# Side-chain requirements of a nanobody designed against a galectin

The starting design is a nanobody (VHH) of 115 residues for which the model finds no reliable position on the target, a galectin from Euteleosteomorpha. All structures and effects described here are predictions of a structural model, plausible but untested by experiment.

Target sequence: MAMPMELELKHVELRAGDQFKVQGRNMDAAERFQIDLGCDEDHLALHFNPRFNDDTDGTVLIVLKLTGDMFEVEMPDGQEIQFPNREGLDVITYIRIKGDLKLTSFKIY

Starting nanobody sequence: QLQLVESGGGLVQAGGSMRLSCAASRNIDDYEVGWHRQAPGKQRELVAKIIQKYPTYADSVKGRFTISRDNTKNTVYLQMNSLKVEDTAVYYCAAYDYYTGEEYWGQGTQVTVSS

Structure prediction before any mutation:
Amino acid sequence: MAMPMELELKHVELRAGDQFKVQGRNMDAAERFQIDLGCDEDHLALHFNPRFNDDTDGTVLIVLKLTGDMFEVEMPDGQEIQFPNREGLDVITYIRIKGDLKLTSFKIY
Amino acid sequence: QLQLVESGGGLVQAGGSMRLSCAASRNIDDYEVGWHRQAPGKQRELVAKIIQKYPTYADSVKGRFTISRDNTKNTVYLQMNSLKVEDTAVYYCAAYDYYTGEEYWGQGTQVTVSS
């Protein structure tokens, strides 16, 4: 039985204006995938469950930008939506990626 | 727990119009809300969805159907114009919370388009 992936990034630095880019491919029969941004696993500014899009060839590309009180999220279908920074963090030092995704790359820039 | 209640379905002649409503039991401003339909013997398919201000439509309904929301009433609408017999289906409202990953479905409302 294949286990869902989980990756934790600690001691990172994502500040207002910075972006976090996630790229990967859906596993077969993929159902869910989660990105958490915060200062540790218990204090998350964003807890985000993107949808898999049937219109892609299994490619997932998501870009998250911290703008202060909000995150701007570019979805795989090209739409840009906003979610609140629920902890009001000035810097993101913890990122967790988990679920039915074969992660191919990620980048903070 | 979020509850969704569809209304507005019924019998309509081809070429006619109908408006479906999906009333939510609490605030859904940050949810993706969509209409899906399932005709007899077919798989359920997305018809239209809206997240914040961004509607998306299936090719088969573009230009004929319009999804909208009234956040003061926690309600999402599907305006269906120029209806065709092939639009006959049970229409389901669904809501997805990107924060929790939870998905909620209504019980469905029948739309029947007669020629």

Residues are numbered sequentially along each chain, not by an antibody scheme. Each design adds one mutation to the parent, meaning the best design so far, and is compared with it.

(1) Y99M, in the nanobody's CDR3 loop, reduces predicted binding. An aromatic ring gives way to a flexible thioether chain, but neither version has a dependable placement on the galectin, so contacts cannot explain the difference. The starting design remains the parent.

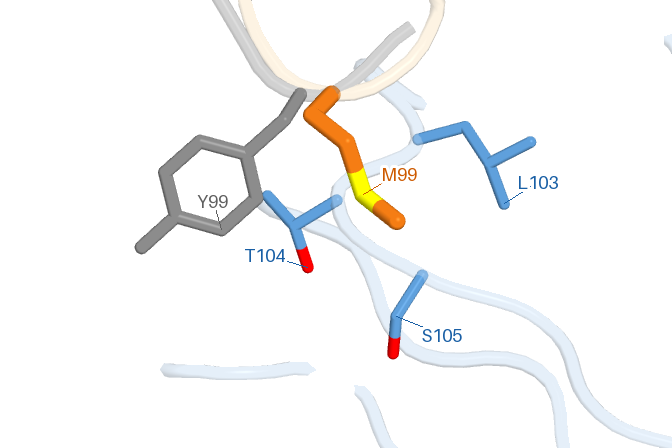
Y99M, with the old binder laid onto the new pose, showing the old side chain in gray, the new one in orange, and target Leu103, Thr104 and Ser105 in blue. Throughout, dashed lines are the polar contacts of just the one model drawn; some don't hold up in repeat predictions, and the text doesn't count them.

(2) Y99L, which puts a branched aliphatic side chain at the same position, is also predicted to impair binding. The nanobody's position is still uncertain, leaving no structural account of the loss, and the mutation is dropped.

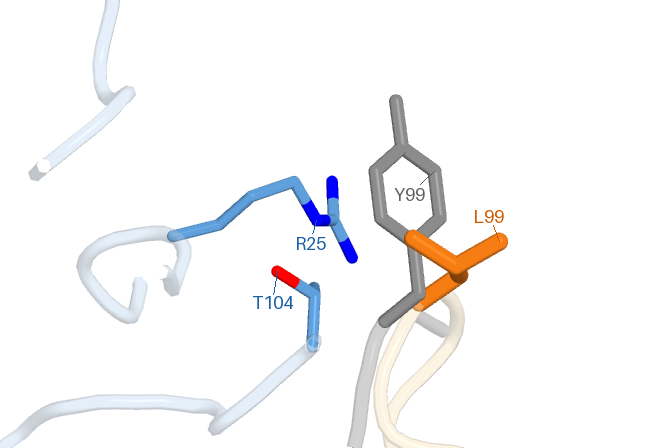
Y99L, with the old binder laid onto the new pose, beside target Arg25 and Thr104.

(3) With D30T, in CDR1, predicted binding is greatly improved. The nanobody now adopts a defined pose, in which its Thr30 rests against Phe83 on a strand of the target. Threonine removes a negative charge and supplies a methyl group, which probably suits an aromatic neighbor better than a carboxylate does, although there are no trustworthy contacts for the aspartate to compare. This design becomes the parent.

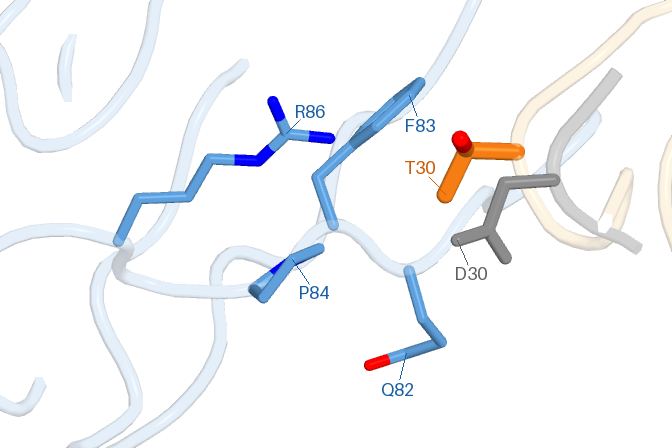
D30T with target Gln82, Phe83, Pro84 and Arg86.

(4) Y99M, now made alongside Thr30, improves predicted binding. The nanobody's Tyr99 lies against target His47 and Arg86, and its backbone hydrogen-bonds to Asn49. Methionine keeps the Arg86 contact and trades the others for packing against target Phe83 and Pro84, while binder Tyr96 gains contact with target Asn49. The flexible, nonpolar chain plausibly fits this patch better than the ring. The contrast with design 1 suggests that the benefit depends on a pose being established first. Both D30T and Y99M are carried forward.

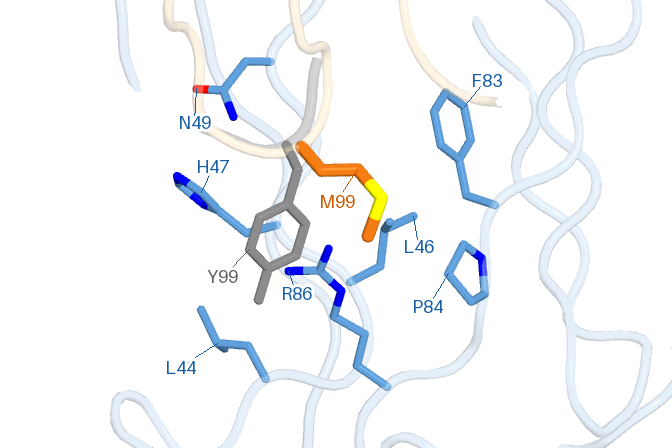
Y99M among target Leu44, Leu46, His47, Asn49, Phe83, Pro84 and Arg86.

(5) I51E, in CDR2, is predicted to impair binding severely. The parent's Ile51 makes a hydrophobic contact with target Ile81, whereas glutamate gives this up and brings a negative charge close to target Asp77. Binder Tyr54 also loses its hydrogen bond to the backbone of target Glu80. Repulsion and these losses probably outweigh a new contact between binder Tyr98 and target Ile81, and the parent is kept.

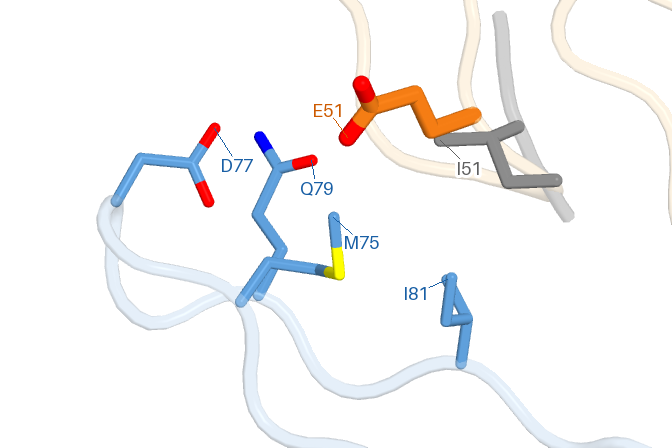
I51E with target Met75, Asp77, Gln79 and Ile81.

(6) Predicted binding is reduced by G101S, in CDR3. Glycine and serine both hydrogen-bond through their backbone to target Arg32. Serine also touches target Asn49, but binder Tyr96 no longer packs against that residue. Even a small side chain here may therefore displace a more useful contact, and glycine is retained.

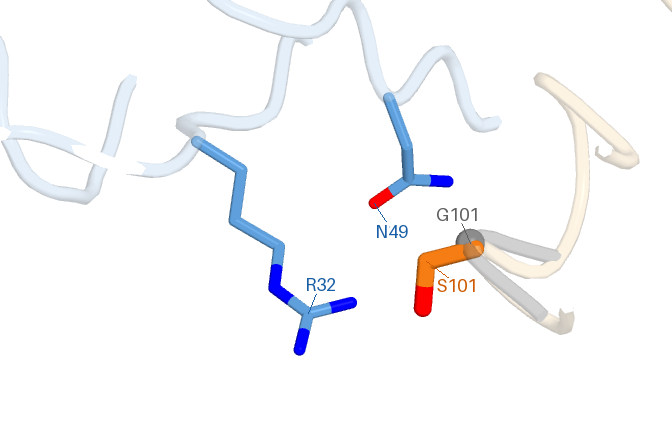
G101S beside target Arg32 and Asn49.

(7) Y98E, also in CDR3, sharply reduces predicted binding. In the parent, Tyr98 nestles against target Phe48, Pro50 and Phe83, while its main chain hydrogen-bonds to both the backbone and the side chain of target Asn49. With glutamate, the model can no longer place the nanobody reliably. A likely cause is the loss of the ring, together with the cost of putting a charge on a nonpolar surface. Tyrosine stays.

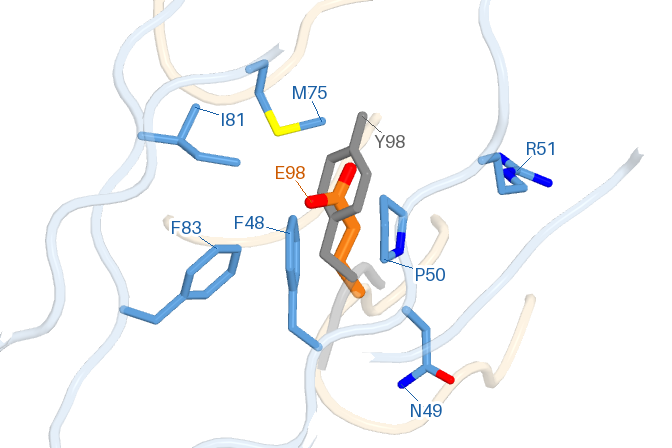
Y98E among target Phe48, Asn49, Pro50, Arg51, Met75, Ile81 and Phe83.

(8) With M99N, predicted binding is greatly reduced. Asparagine hydrogen-bonds to target Arg86 and, through its backbone, to target Asn49. However, the packing of methionine against Phe83, Pro84 and Arg86 of the target disappears, as does that of binder Tyr96 against Asn49. Interface hydrogen bonds largely replace bonds to water, which may be why they fail to repay the lost packing. The parent stands.

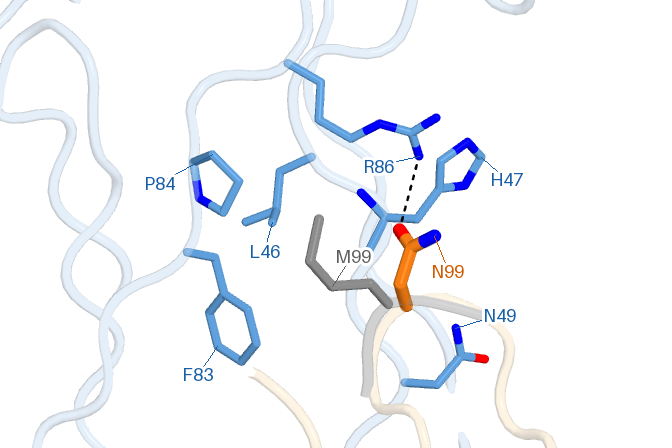
M99N with target Leu46, His47, Asn49, Phe83, Pro84 and Arg86.

(9) Y96Q, near the start of CDR3, is predicted to impair binding strongly. The parent's Tyr96 hydrogen-bonds to the backbone of target Asn49 and lies against both Asn49 and Arg51. Glutamine can form hydrogen bonds but lacks a broad, rigid face, which may explain why this design has no settled pose. It is not carried forward.

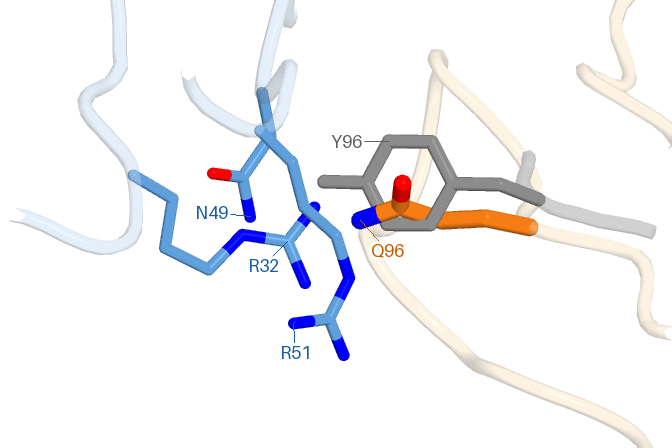
Y96Q with target Arg32, Asn49 and Arg51.

(10) M99R causes a large reduction in predicted binding. The arrangement of the complex becomes uncertain, so an explanation must be inferred from the parent, where Met99 meets target Phe83, Pro84 and Arg86. Arginine is likewise long and flexible, but it would bring a positive charge to a partly nonpolar patch that already carries one. Methionine is kept.

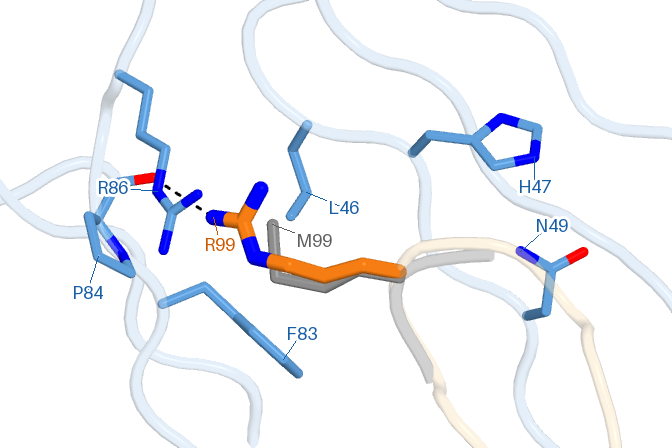
M99R among target Leu46, His47, Asn49, Phe83, Pro84 and Arg86.

(11) Y96E greatly reduces predicted binding. A carboxylate could in principle pair with target Arg51, against which the tyrosine rests, yet no credible pose emerges. In the parent, that arginine already forms salt bridges with binder Glu32 and Glu103, so another acid may add little while sacrificing the ring. The mutation is discarded.

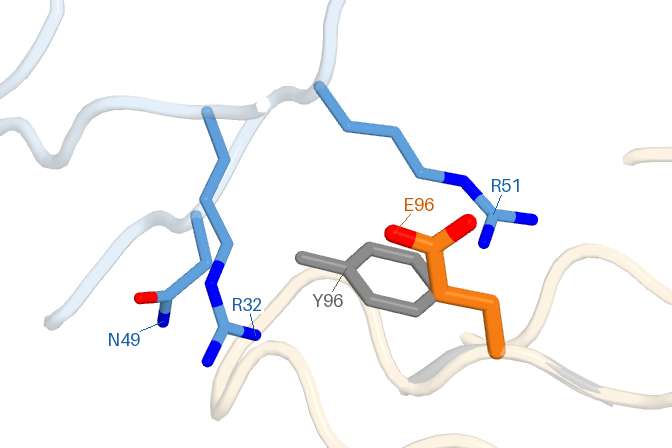
Y96E, laid onto the earlier design's pose, with target Arg32, Asn49 and Arg51.

(12) I51T is predicted to impair binding heavily. Threonine, branched like isoleucine but smaller and polar, keeps the contact with target Ile81 and adds packing and a hydrogen bond with target Gln79. Binder Tyr98 also reaches Ile81, and the backbone of binder Tyr54 bonds to Gln79. Given these gains, the contacts do not readily explain so large a loss. As in design 5, however, Tyr54 loses its bond to the backbone of target Glu80, suggesting that isoleucine helps to position CDR2. The parent is retained.

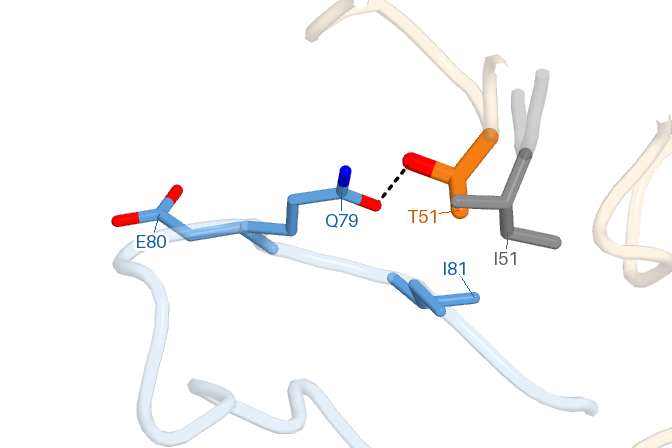
I51T beside target Gln79, Glu80 and Ile81.

(13) Predicted binding is much reduced by Y98Q. Glutamine preserves the main-chain hydrogen bonds to target Asn49 and still touches target Phe48 and Phe83, but the contact with Pro50 is gone. Since a neutral replacement also fares poorly, charge alone is unlikely to explain design 7, and the aromatic ring itself appears to matter. Tyr98 remains in the binder.

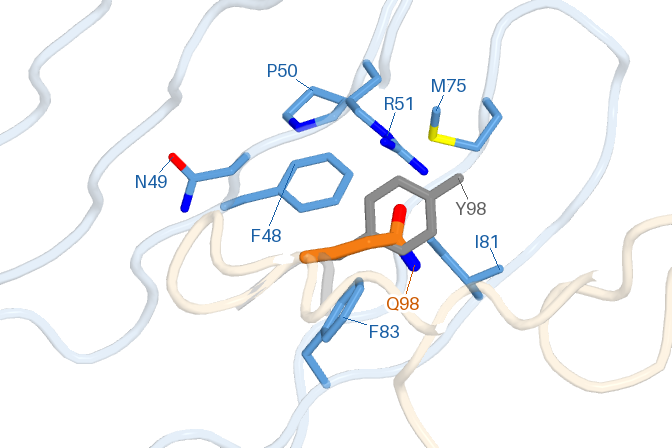
Y98Q with target Phe48, Asn49, Pro50, Arg51, Met75, Ile81 and Phe83.

(14) Y54N, in CDR2, reduces predicted binding. Like tyrosine, asparagine contacts target Gln79 and hydrogen-bonds to the backbone of target Glu80, but it does not pack against Glu80. Binder Tyr96 also loses its packing against target Asn49. The smaller side chain probably covers less of the strand, while the surviving hydrogen bond may limit the damage. The parent is kept.

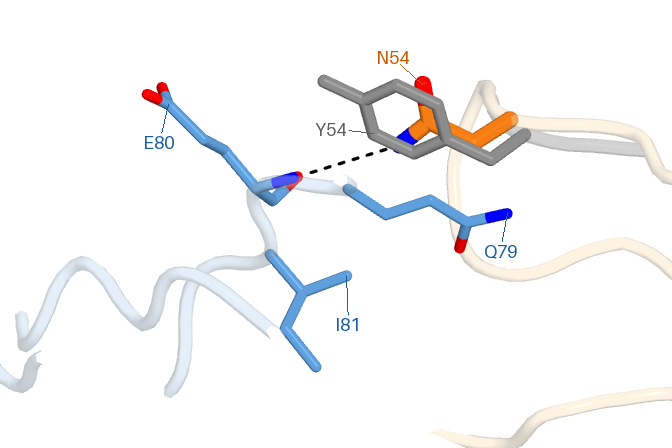
Y54N with target Gln79, Glu80 and Ile81.

(15) Y96H is predicted to impair binding severely. Histidine retains both the hydrogen bond to the backbone of target Asn49 and the contact with target Arg51, losing only the packing against Asn49. This modest change only partly accounts for the outcome, but it suggests that a smaller, more polar ring cannot stand in for tyrosine. The mutation is set aside.

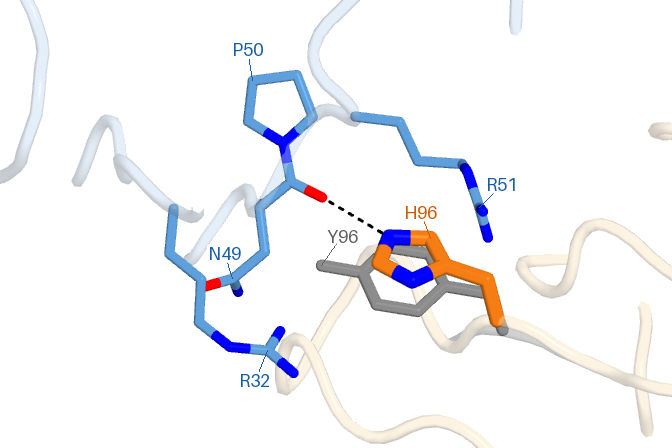
Y96H beside target Arg32, Asn49, Pro50 and Arg51.

(16) With Y96T, predicted binding is greatly reduced, and the nanobody again lacks a well-defined position. Threonine has a hydroxyl group but is probably too short to reproduce the tyrosine's bond to target Asn49 or its packing against target Arg51. The parent is not replaced.

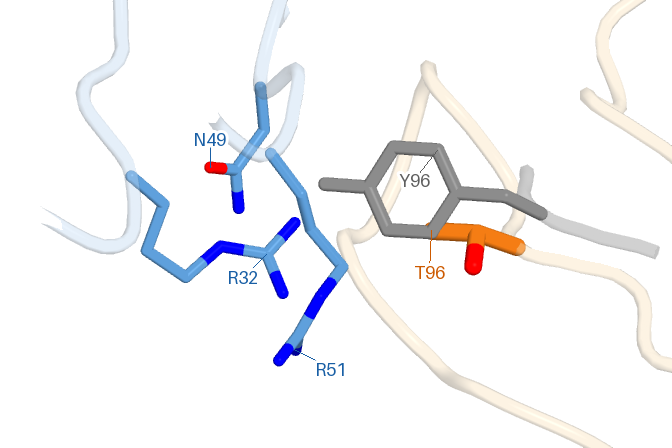
Y96T with target Arg32, Asn49 and Arg51.

The best design overall is design 4, which carries D30T and Y99M. Its predicted binding is greatly improved over that of the starting nanobody, and its interface is modelled with moderate confidence.

Final nanobody sequence: QLQLVESGGGLVQAGGSMRLSCAASRNIDTYEVGWHRQAPGKQRELVAKIIQKYPTYADSVKGRFTISRDNTKNTVYLQMNSLKVEDTAVYYCAAYDYMTGEEYWGQGTQVTVSS

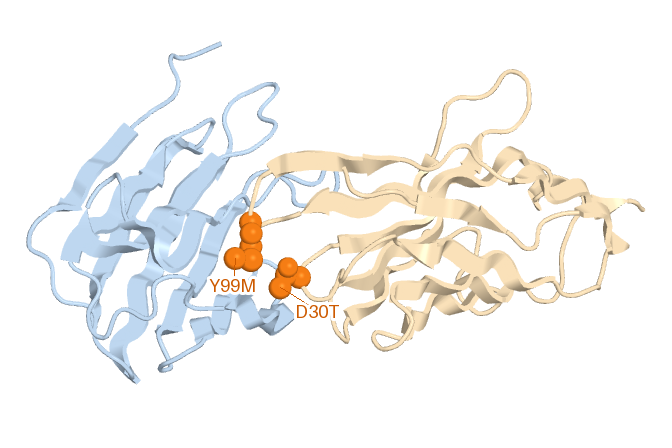
The whole final complex, with the galectin in pale blue, the nanobody in pale orange, and the side chains introduced by D30T and Y99M as orange spheres.

Taken together, the predictions favor a binder that covers the target's nonpolar surface at Phe48, Pro50, Ile81, Phe83 and Pro84 with uncharged side chains. In the nanobody, this means threonine at position 30, hydrophobic isoleucine at 51, aromatic tyrosine at 98 and, once Thr30 is present, flexible methionine at 99. Tyrosine is also favored at binder positions 54 and 96, where it combines packing with a hydrogen bond to the target backbone, and glycine is preferred to serine at 101. Binder Gln52 touches target Ile81 and bonds to the backbone of Gln82, while binder Glu32 and Glu103 pair with target Arg51, although no mutation tests these positions.

The predictions disfavor acidic residues at binder positions 30, 51, 96 and 98, arginine at 99, and smaller polar substitutes at 51, 54, 96, 98 and 99. On this surface, keeping or adding hydrogen bonds is not expected to make up for the loss of a well-fitted aromatic or hydrophobic side chain.